The target was the NlpC/P60 domain of tail tip assembly protein K from an Escherichia phage: VSWPEGDLRTIQPRGELPLLERPFVLGHFDCWGLVMSYFRQTHGIELHDYRVDYPWWENSYPDNFYQDCWYECGFREFDGPPQEGDLVIMQVQADKWNHAGILLEGNMLLHHLYGHLSQRVPYGGYWQERTMKIVRYK

The starting antibody Fv, numbered sequentially along each chain, was: VH: EVQLVESGAEVKKPGSSVKVSCKASGYTFTDYTMHWVRQAPGQGLEWMGGILLVLRSPYYAQKFQGRVTITADESTSTAYMELSSLRSEDTAVYYCARSEFESDKGLDVWGQGTTVTVSS VL: QSALTQPASVSGSLGQSVTISCTGTSSDDGRLRYVSWYQQHPGKAPNLMIYESNRASGVSNRFSGSKSGNTASLTISGLQAEDEADYYCSSLDKGDRWVFGGGTKLTVL

Predicted structure:
């Protein structure tokens, strides 16, 4: 790899958006994109980019990214209680595991919904009851 | 005042499609899932599917998979249900109804119902 | 058929109490979750009465809901003529799909 004078390498946008209050853009700033940004910003970890610009969670598509890919992305099952930084994978009003977020301190969930800014919400109750798996980056 | 107002009655031939609309007012449209429930004459309630805009996640009862398409338009606060390949047993009243997102409080508001008749 | 079983009909006299049952199956997908109850008068849309053990807004305290194991119950006390209607229970399966019971016709004698 070479860097000509004045050239830019493969670059993430300077001043990457904060984890909160992101606009939702499928394939860019979506629920997996938020998870990727969390790990990059807090741990310096580059997760595999599963973002696509189509609604893969619908039955007409063969993809099942959250159910099939968490292990290869570096996450593992664990013993003991969930902790901050764990990946929460959920099934919400859908036929597939269609949503993901990051558990934060104070039992809060960092996640990103279509048509909303990214946000923190209480994890207990609704989101906890729809959790299919919680996994931890090794 | 919360209201769900459905489109008017339809008479259809077998093999055709029908699209019913449900216009919502009086609440924040994206805070609720819109559902479609039908009721054939003299029969019980049958859930067909629903859509929640904050997840872009239409989902369906297995029986209707492949024949029903549920969509919504946030700018007009309107949900749509399209049922294709109509048969006489699809004759029913079609209701829209909402449920609150992040809550398990049931279907708290219903439309008035749209009668769809499928006959030769 | 539906995963939820209701009696086809029940009856009670004015002023008495009746209970309508709603039973899921023993399978994981057939267990009752987030039960709600709907009243439907002839020619009208269903009306939410009870969600879990709570009354929906505006619903008389004569209506109450409970659940024990995999059976939910709607109890209507002080029966009035206007309580004569069809009653449906519903439950959510895995994936949050709605399942209704077959309905119960309540006759007030």
């Amino acid at each position: 790899v070479s860097w000509p004078e004045g050239d830019l390498r493969t670059i993430q946008p300077r001043g990457e958006l904060p984890l909160l209050e992101r606009p939702f853009v499928l394939g860019h700033f979506d629920c997996w994109g938020l998870v990727m940004s969390y790990f990059r910003q807090t741990h310096g970890i580059e997760l595999h980019d599963y973002r696509v610009d189509y609604p893969w969670w619908e039955n007409s598509y063969p993809d099942n990214f959250y159910q099939d890919c968490w292990y290869e992305c570096g996450f593992r099952e664990f013993d003991g209680p969930p902790q901050e930084g764990d990946l929460v994978i959920m099934q919400v009003q859908a036929d597939k595991w269609n949503h993901a977020g990051i558990l934060l301190e104070g039992n809060m969930l960092l996640h990103h919904l279509y048509g909303h800014l990214s946000q923190r919400v209480p994890y207990g109750g609704y989101w906890q009851e729809r959790t299919m798996k919680i996994v931890r980056y090794k | 005042e919360v209201q769900l107002v459905e489109s008017g009655a339809e008479v259809k031939k077998p093999g055709s499609s029908v699209k019913v609309s449900c216009k919502a007012s009086g609440y924040t449209f994206t805070d609720y899932t819109m559902h479609w429930v039908r009721q054939a004459p003299g029969q019980g309630l049958e859930w067909m599917g629903g859509i929640l805009l904050v997840l872009r996640s239409p989902y369906y009862a297995q029986k209707f998979q492949g024949r029903v398409t549920i969509t919504a338009d946030e700018s007009t606060s309107t949900a749509y249900m399209e049922l294709s390949s109509l048969r006489s047993e699809d004759t029913a009243v079609y209701y829209c109804a909402r449920s609150e997102f992040e809550s398990d409080k049931g279907l708290d508001v219903w439309g008035q119902g749209t009668t769809v008749t499928v006959s030769s | 058929q539906s995963a939820l079983t209701q009696p086809a009909s029940v009856s009670g006299s004015l002023g008495q109490s009746v209970t309508i049952s709603c039973t899921g199956t023993s399978s994981d997908d057939g267990r009752l979750r987030y039960v709600s109850w709907y009243q439907q008068h002839p020619g009208k849309a269903p009306n939410l009465m009870i969600y879990e053990s709570n009354r929906a807004s505006g619903v008389s305290n004569r209506f109450s809901g409970s659940k024990s194991g995999n059976t939910a119950s709607l109890t209507i006390s002080g029966l009035q003529a206007e309580d004569e209607a069809d009653y449906y229970c519903s439950s959510l399966d895995k994936g949050d799909r709605w399942v209704f019971g077959g309905g119960t016709k309540l006759t007030v004698l």

Nothing was measured in a laboratory; every structure and outcome was a computed prediction.

Carrying heavy T33N/R56M and light R33N, the binder was predicted to bind far more weakly than the starting design. Heavy T33 had hydrogen-bonded to target Q93, heavy R56 had rested against target W57 and Y114, and light R33 had sat near the like-charged target R130. The variant could not be placed reliably on the target, so its contacts offered no explanation. The starting design was kept.

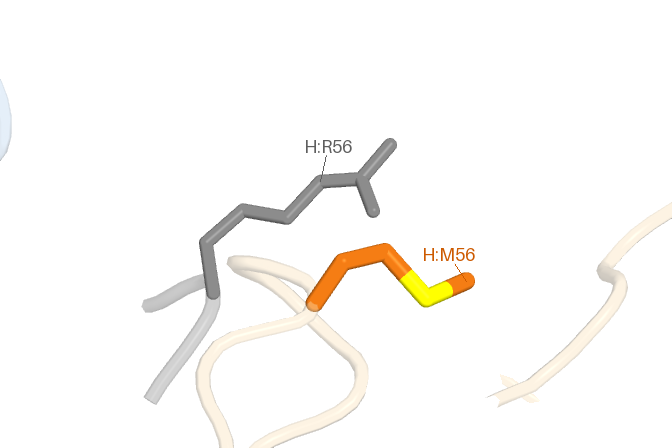
Heavy R56M, with the old binder laid onto the new pose, has its old side chain gray and its new one orange, while target residues, blue elsewhere, are too distant to draw. Throughout, dashed lines are the polar contacts of just the one model drawn; only those that persist from model to model count as bonds in the text.

After heavy E102Q/D104P, predicted affinity stayed level with the starting design's. Glutamine still touched target Y126 but lost the packing and hydrogen bond with W127. Proline gave up a salt bridge to target R130 while removing a negative charge near E129. These effects, with new backbone hydrogen bonds from heavy F101, may have balanced out. Neither substitution was retained.

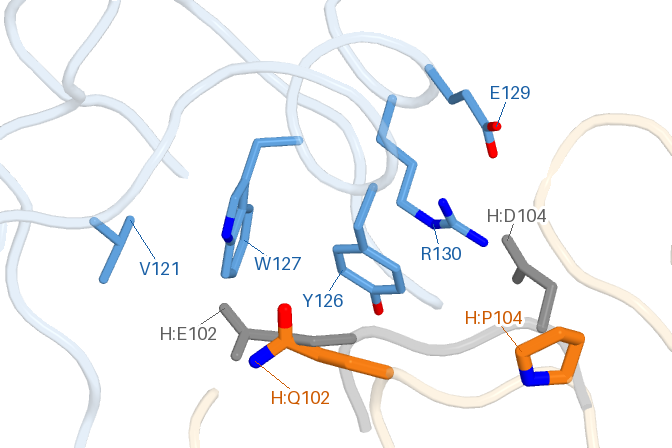
Heavy E102Q/D104P is shown with target Y126, W127, E129 and R130.

For the heavy V54I/S103Q/D104P variant, binding was expected to be on par with the starting design's. Isoleucine kept valine's contacts with target L113 and H116 but lost the backbone hydrogen bond to Y114, and glutamine found no lasting partner. Proline traded the salt bridge with target R130 for contact with Y126, while light R33 paired with target E129, perhaps compensating. The starting design stood.

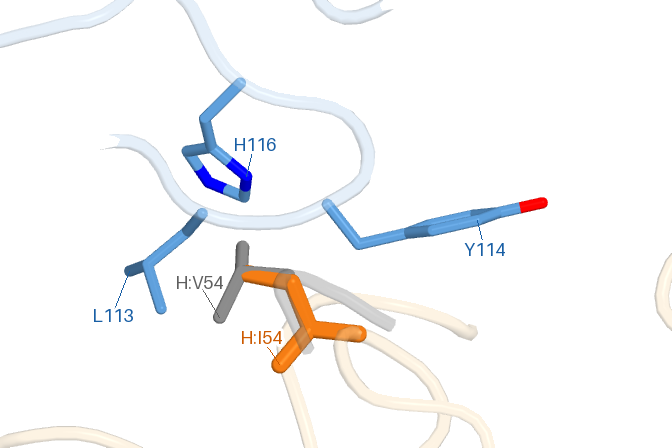
Heavy V54I is shown with target L113, Y114 and H116.

The binder was next modified through heavy V54I/E102Q/D104P, and its predicted affinity fell. Isoleucine retained only target H116, proline lay against target Y126, and both heavy Q102 and F101 lost their hold on target W127. Each substitution had appeared in a neutral variant, suggesting that loosening the target's L113 and W127 contacts together cost too much. The variant was dropped.

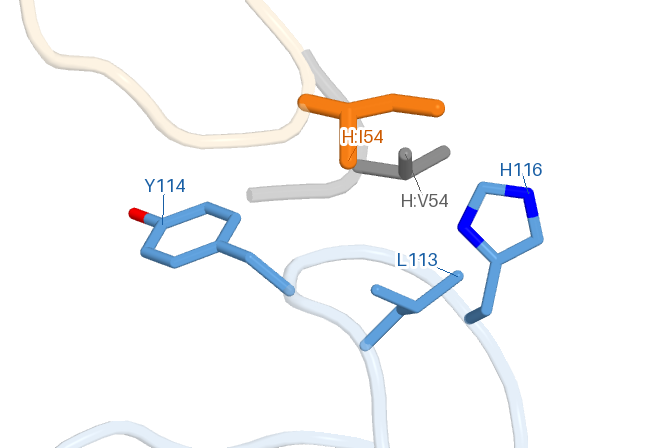
Heavy V54I appears beside target L113, Y114 and H116.

Heavy V54I/S57Q was predicted to be neutral for binding. Serine had hydrogen-bonded to the backbone of target Q93; the longer glutamine bonded instead to target W57 and the E58 backbone. Isoleucine again held only target H116. The new contacts apparently just replaced the old, and the starting design remained.

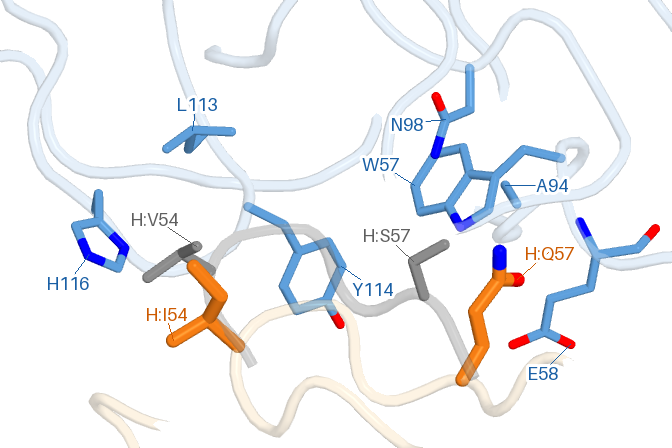
Heavy V54I/S57Q is shown with target W57, E58, L113, Y114 and H116.

Carrying heavy E102L and light G95N, the binder was slightly improved in predicted binding. In CDR-H3, leucine lost glutamate's hydrogen bond to target W127 but stayed against Y126 and W127, aromatic rings that suit a nonpolar neighbor. In CDR-L3, asparagine lost glycine's backbone hydrogen bond to target A94 and only grazed Q91 and A94. The contacts did not explain the small gain, but this became the best design so far.

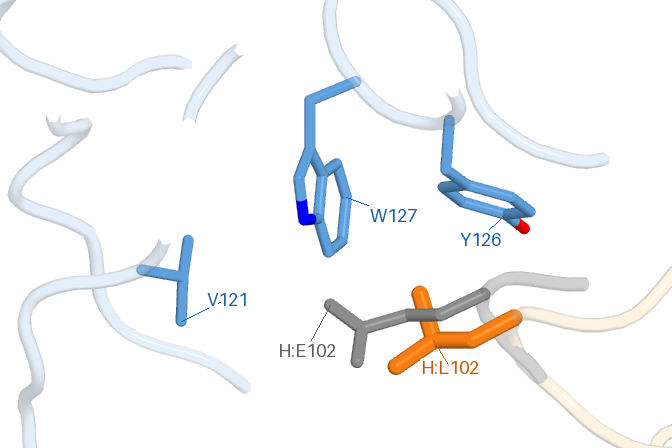
Heavy E102L is shown with target V121, Y126 and W127.

After heavy M34F/L102E and light D93A, the binder showed a predicted gain in affinity over the best design so far. The returning glutamate restored the hydrogen bond to target W127, while the other two positions had no stable target contact before or after. Elsewhere, heavy L52 gained packing against target V92, and light D96 against target R130. The noncontacting substitutions may have adjusted the loops, though neither was tested alone. All three were carried forward.

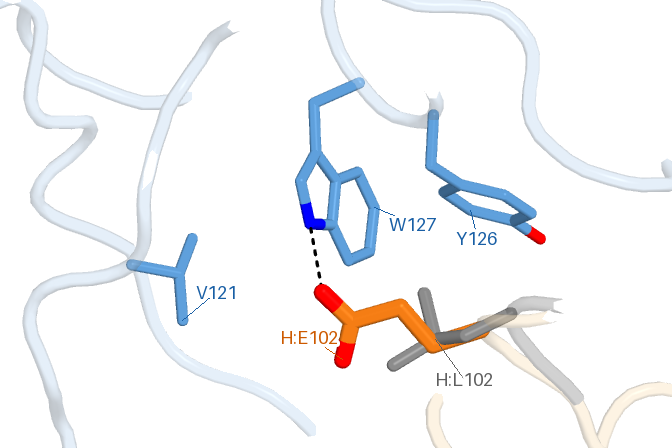
Heavy L102E is shown with target V121, Y126 and W127.

For the heavy V54L/E102L/K105E variant, expected binding matched that of the best design so far. Heavy L54 leaned on target Y114, giving up the backbone hydrogen bond there and the contact with L113. Heavy L102 reached target L113 but lost the W127 hydrogen bond, and heavy position 105 stayed unengaged. The exchange appeared even and was not adopted.

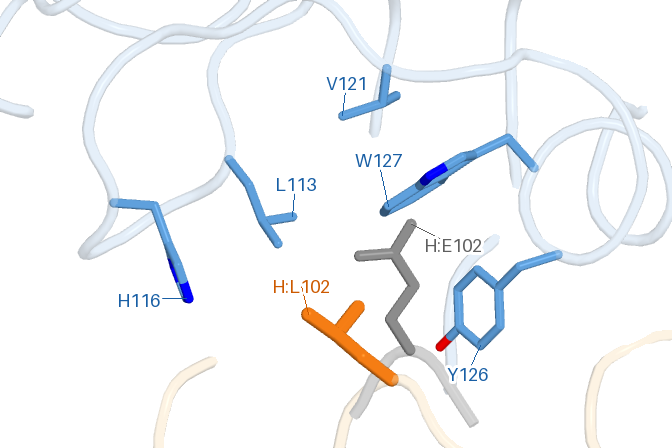
Heavy E102L is shown with target L113, H116, Y126 and W127.

When the binder was altered through heavy V54I/D104P and light N95G, its computed affinity dropped. Isoleucine lost the backbone hydrogen bond to target Y114, proline the salt bridge to target R130, and glycine the packing that asparagine had by then made with target Q91. Heavy L52 and L55 also slipped off target V92. These losses probably outweighed a new salt bridge between heavy R56 and target E58, and the variant was set aside.

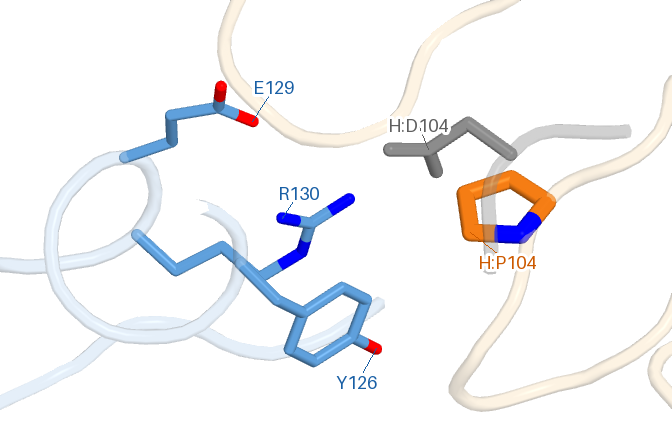
Heavy D104P is shown with target Y126, E129 and R130.

Heavy L52N/P58A/E102L was a predicted gain for binding. In CDR-H2, leucine had lain against target V92 and Q93; asparagine hydrogen-bonded to Q93, a natural partner for an amide. Alanine gave up proline's contact with target E58, heavy L102 covered target Y126 and W127, and heavy F101 settled against target V92 and Q93. A better fit around Q93 was a plausible cause, although no substitution was isolated. This became the best design so far.

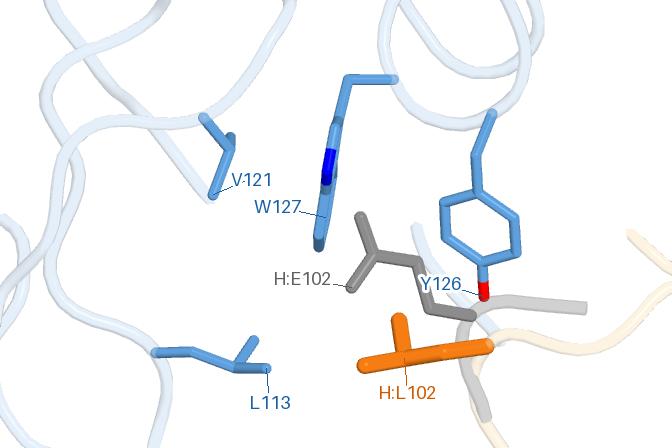
Heavy E102L appears beside target L113, V121, Y126 and W127.

Carrying heavy N52L/R56G/F101P, the binder was severely impaired in predicted binding. Leucine could not keep the hydrogen bond to target Q93. Glycine lost arginine's contact with target Y114 and its backbone hydrogen bond to W57, and proline kept none of phenylalanine's packing with target V92, Q93 and L113. Removing two large side chains probably hollowed out the interface, and the variant was discarded.

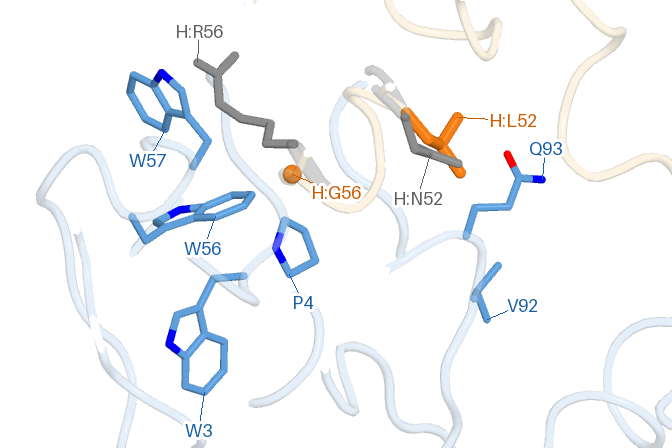
Heavy N52L/R56G, with the old binder laid onto the new pose, is shown with target W56, W57, V92 and Q93.

After heavy V54M/L55Y/L102G, the binder showed a predicted loss in affinity relative to the best design so far. Methionine met target Y114 and H116, and tyrosine hydrogen-bonded to target H99 but left V92. Glycine, lacking a side chain, surrendered the packing with target Y126 and W127. Added bulk in CDR-H2 apparently could not make up for uncovering those rings, and nothing was retained.

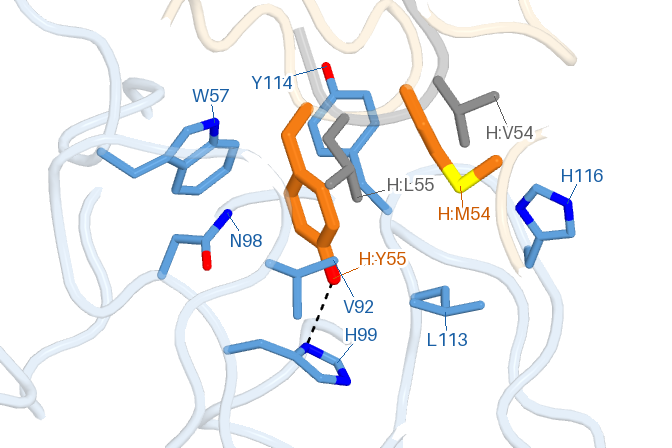
Heavy V54M/L55Y is shown with target W57, V92, H99, L113, Y114 and H116.

For the variant with heavy T33S and light L92W, binding was expected to be weaker than that of the best design so far. Serine kept the hydrogen bond to target Q93 but, lacking threonine's methyl group, no longer packed there. Tryptophan pressed against target E129 and R130, while light Y34 lost its hydrogen bond and packing with E129, possibly displaced by the large ring. Either substitution could have been responsible, and neither was kept.

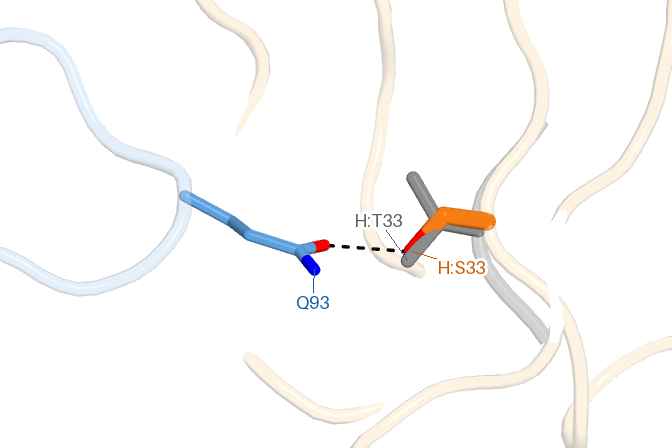
Heavy T33S is shown with target Q93.

The binder was modified through heavy S57L/F101V and light Y34N, and its predicted affinity fell sharply. Leucine touched target W57, E58 and A94 but forfeited serine's hydrogen bond to the Q93 backbone. Valine lost phenylalanine's contacts with target V92, Q93 and L113, making only a backbone hydrogen bond to Y126, and asparagine scarcely reached target E129. Several anchors seemed to have weakened at once, and the variant was rejected.

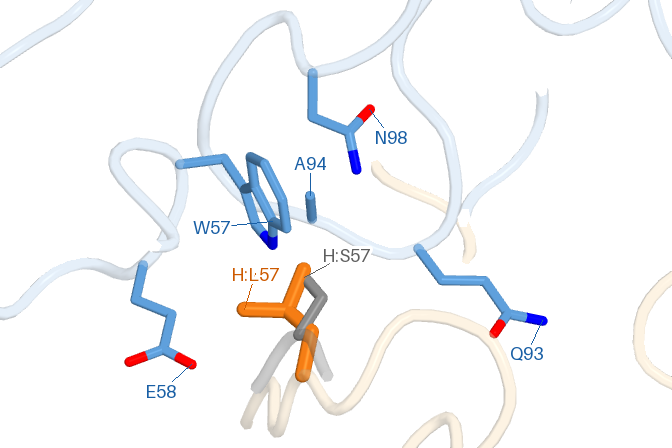
Heavy S57L is shown with target W57, E58, Q93 and A94.

The best design overall carried heavy M34F/L52N/P58A/E102L and light D93A/G95N. Its interface was modelled with confidence, and it was predicted to bind far better than the starting design.

Its sequence was: VH: EVQLVESGAEVKKPGSSVKVSCKASGYTFTDYTFHWVRQAPGQGLEWMGGINLVLRSAYYAQKFQGRVTITADESTSTAYMELSSLRSEDTAVYYCARSEFLSDKGLDVWGQGTTVTVSS VL: QSALTQPASVSGSLGQSVTISCTGTSSDDGRLRYVSWYQQHPGKAPNLMIYESNRASGVSNRFSGSKSGNTASLTISGLQAEDEADYYCSSLAKNDRWVFGGGTKLTVL

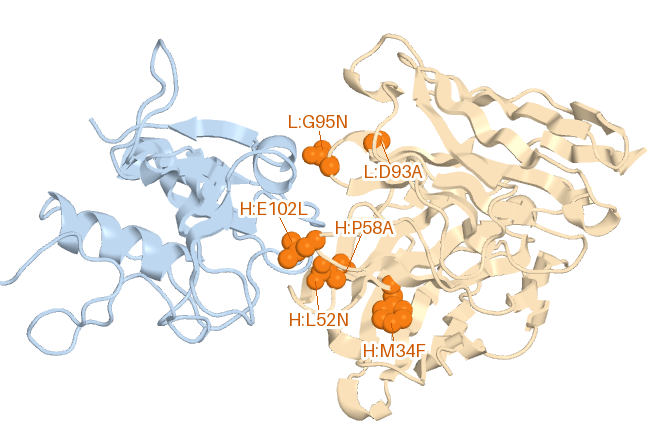
The whole final complex shows the target in pale blue, the binder in pale orange and the side chains that differ from the start as orange spheres.

The predictions favored a binder that surrounded target Q93 with compact polar side chains: heavy T33 and N52 hydrogen-bonded to it, while heavy S57 and light D96 bonded to its backbone. They also favored nonpolar bulk from heavy L55 and F101 against target V92 and L113, and the long heavy R56 along target Y114. At heavy position 102, both leucine and glutamate appeared in improved designs, so covering target Y126 and W127 seemed to matter more than charge. Nearby, light Y34 offered target E129 a hydrogen bond, and the acidic light D96 paired with target R130.

The changes to avoid were inferred from combined substitutions. Every large predicted loss included replacement of heavy R56 or F101, and both variants that altered heavy T33 fared worse, as did those with glycine at heavy 102 or tryptophan at light 92. Larger side chains at heavy 54 and proline at heavy 104 were sometimes tolerated but never accompanied a predicted gain.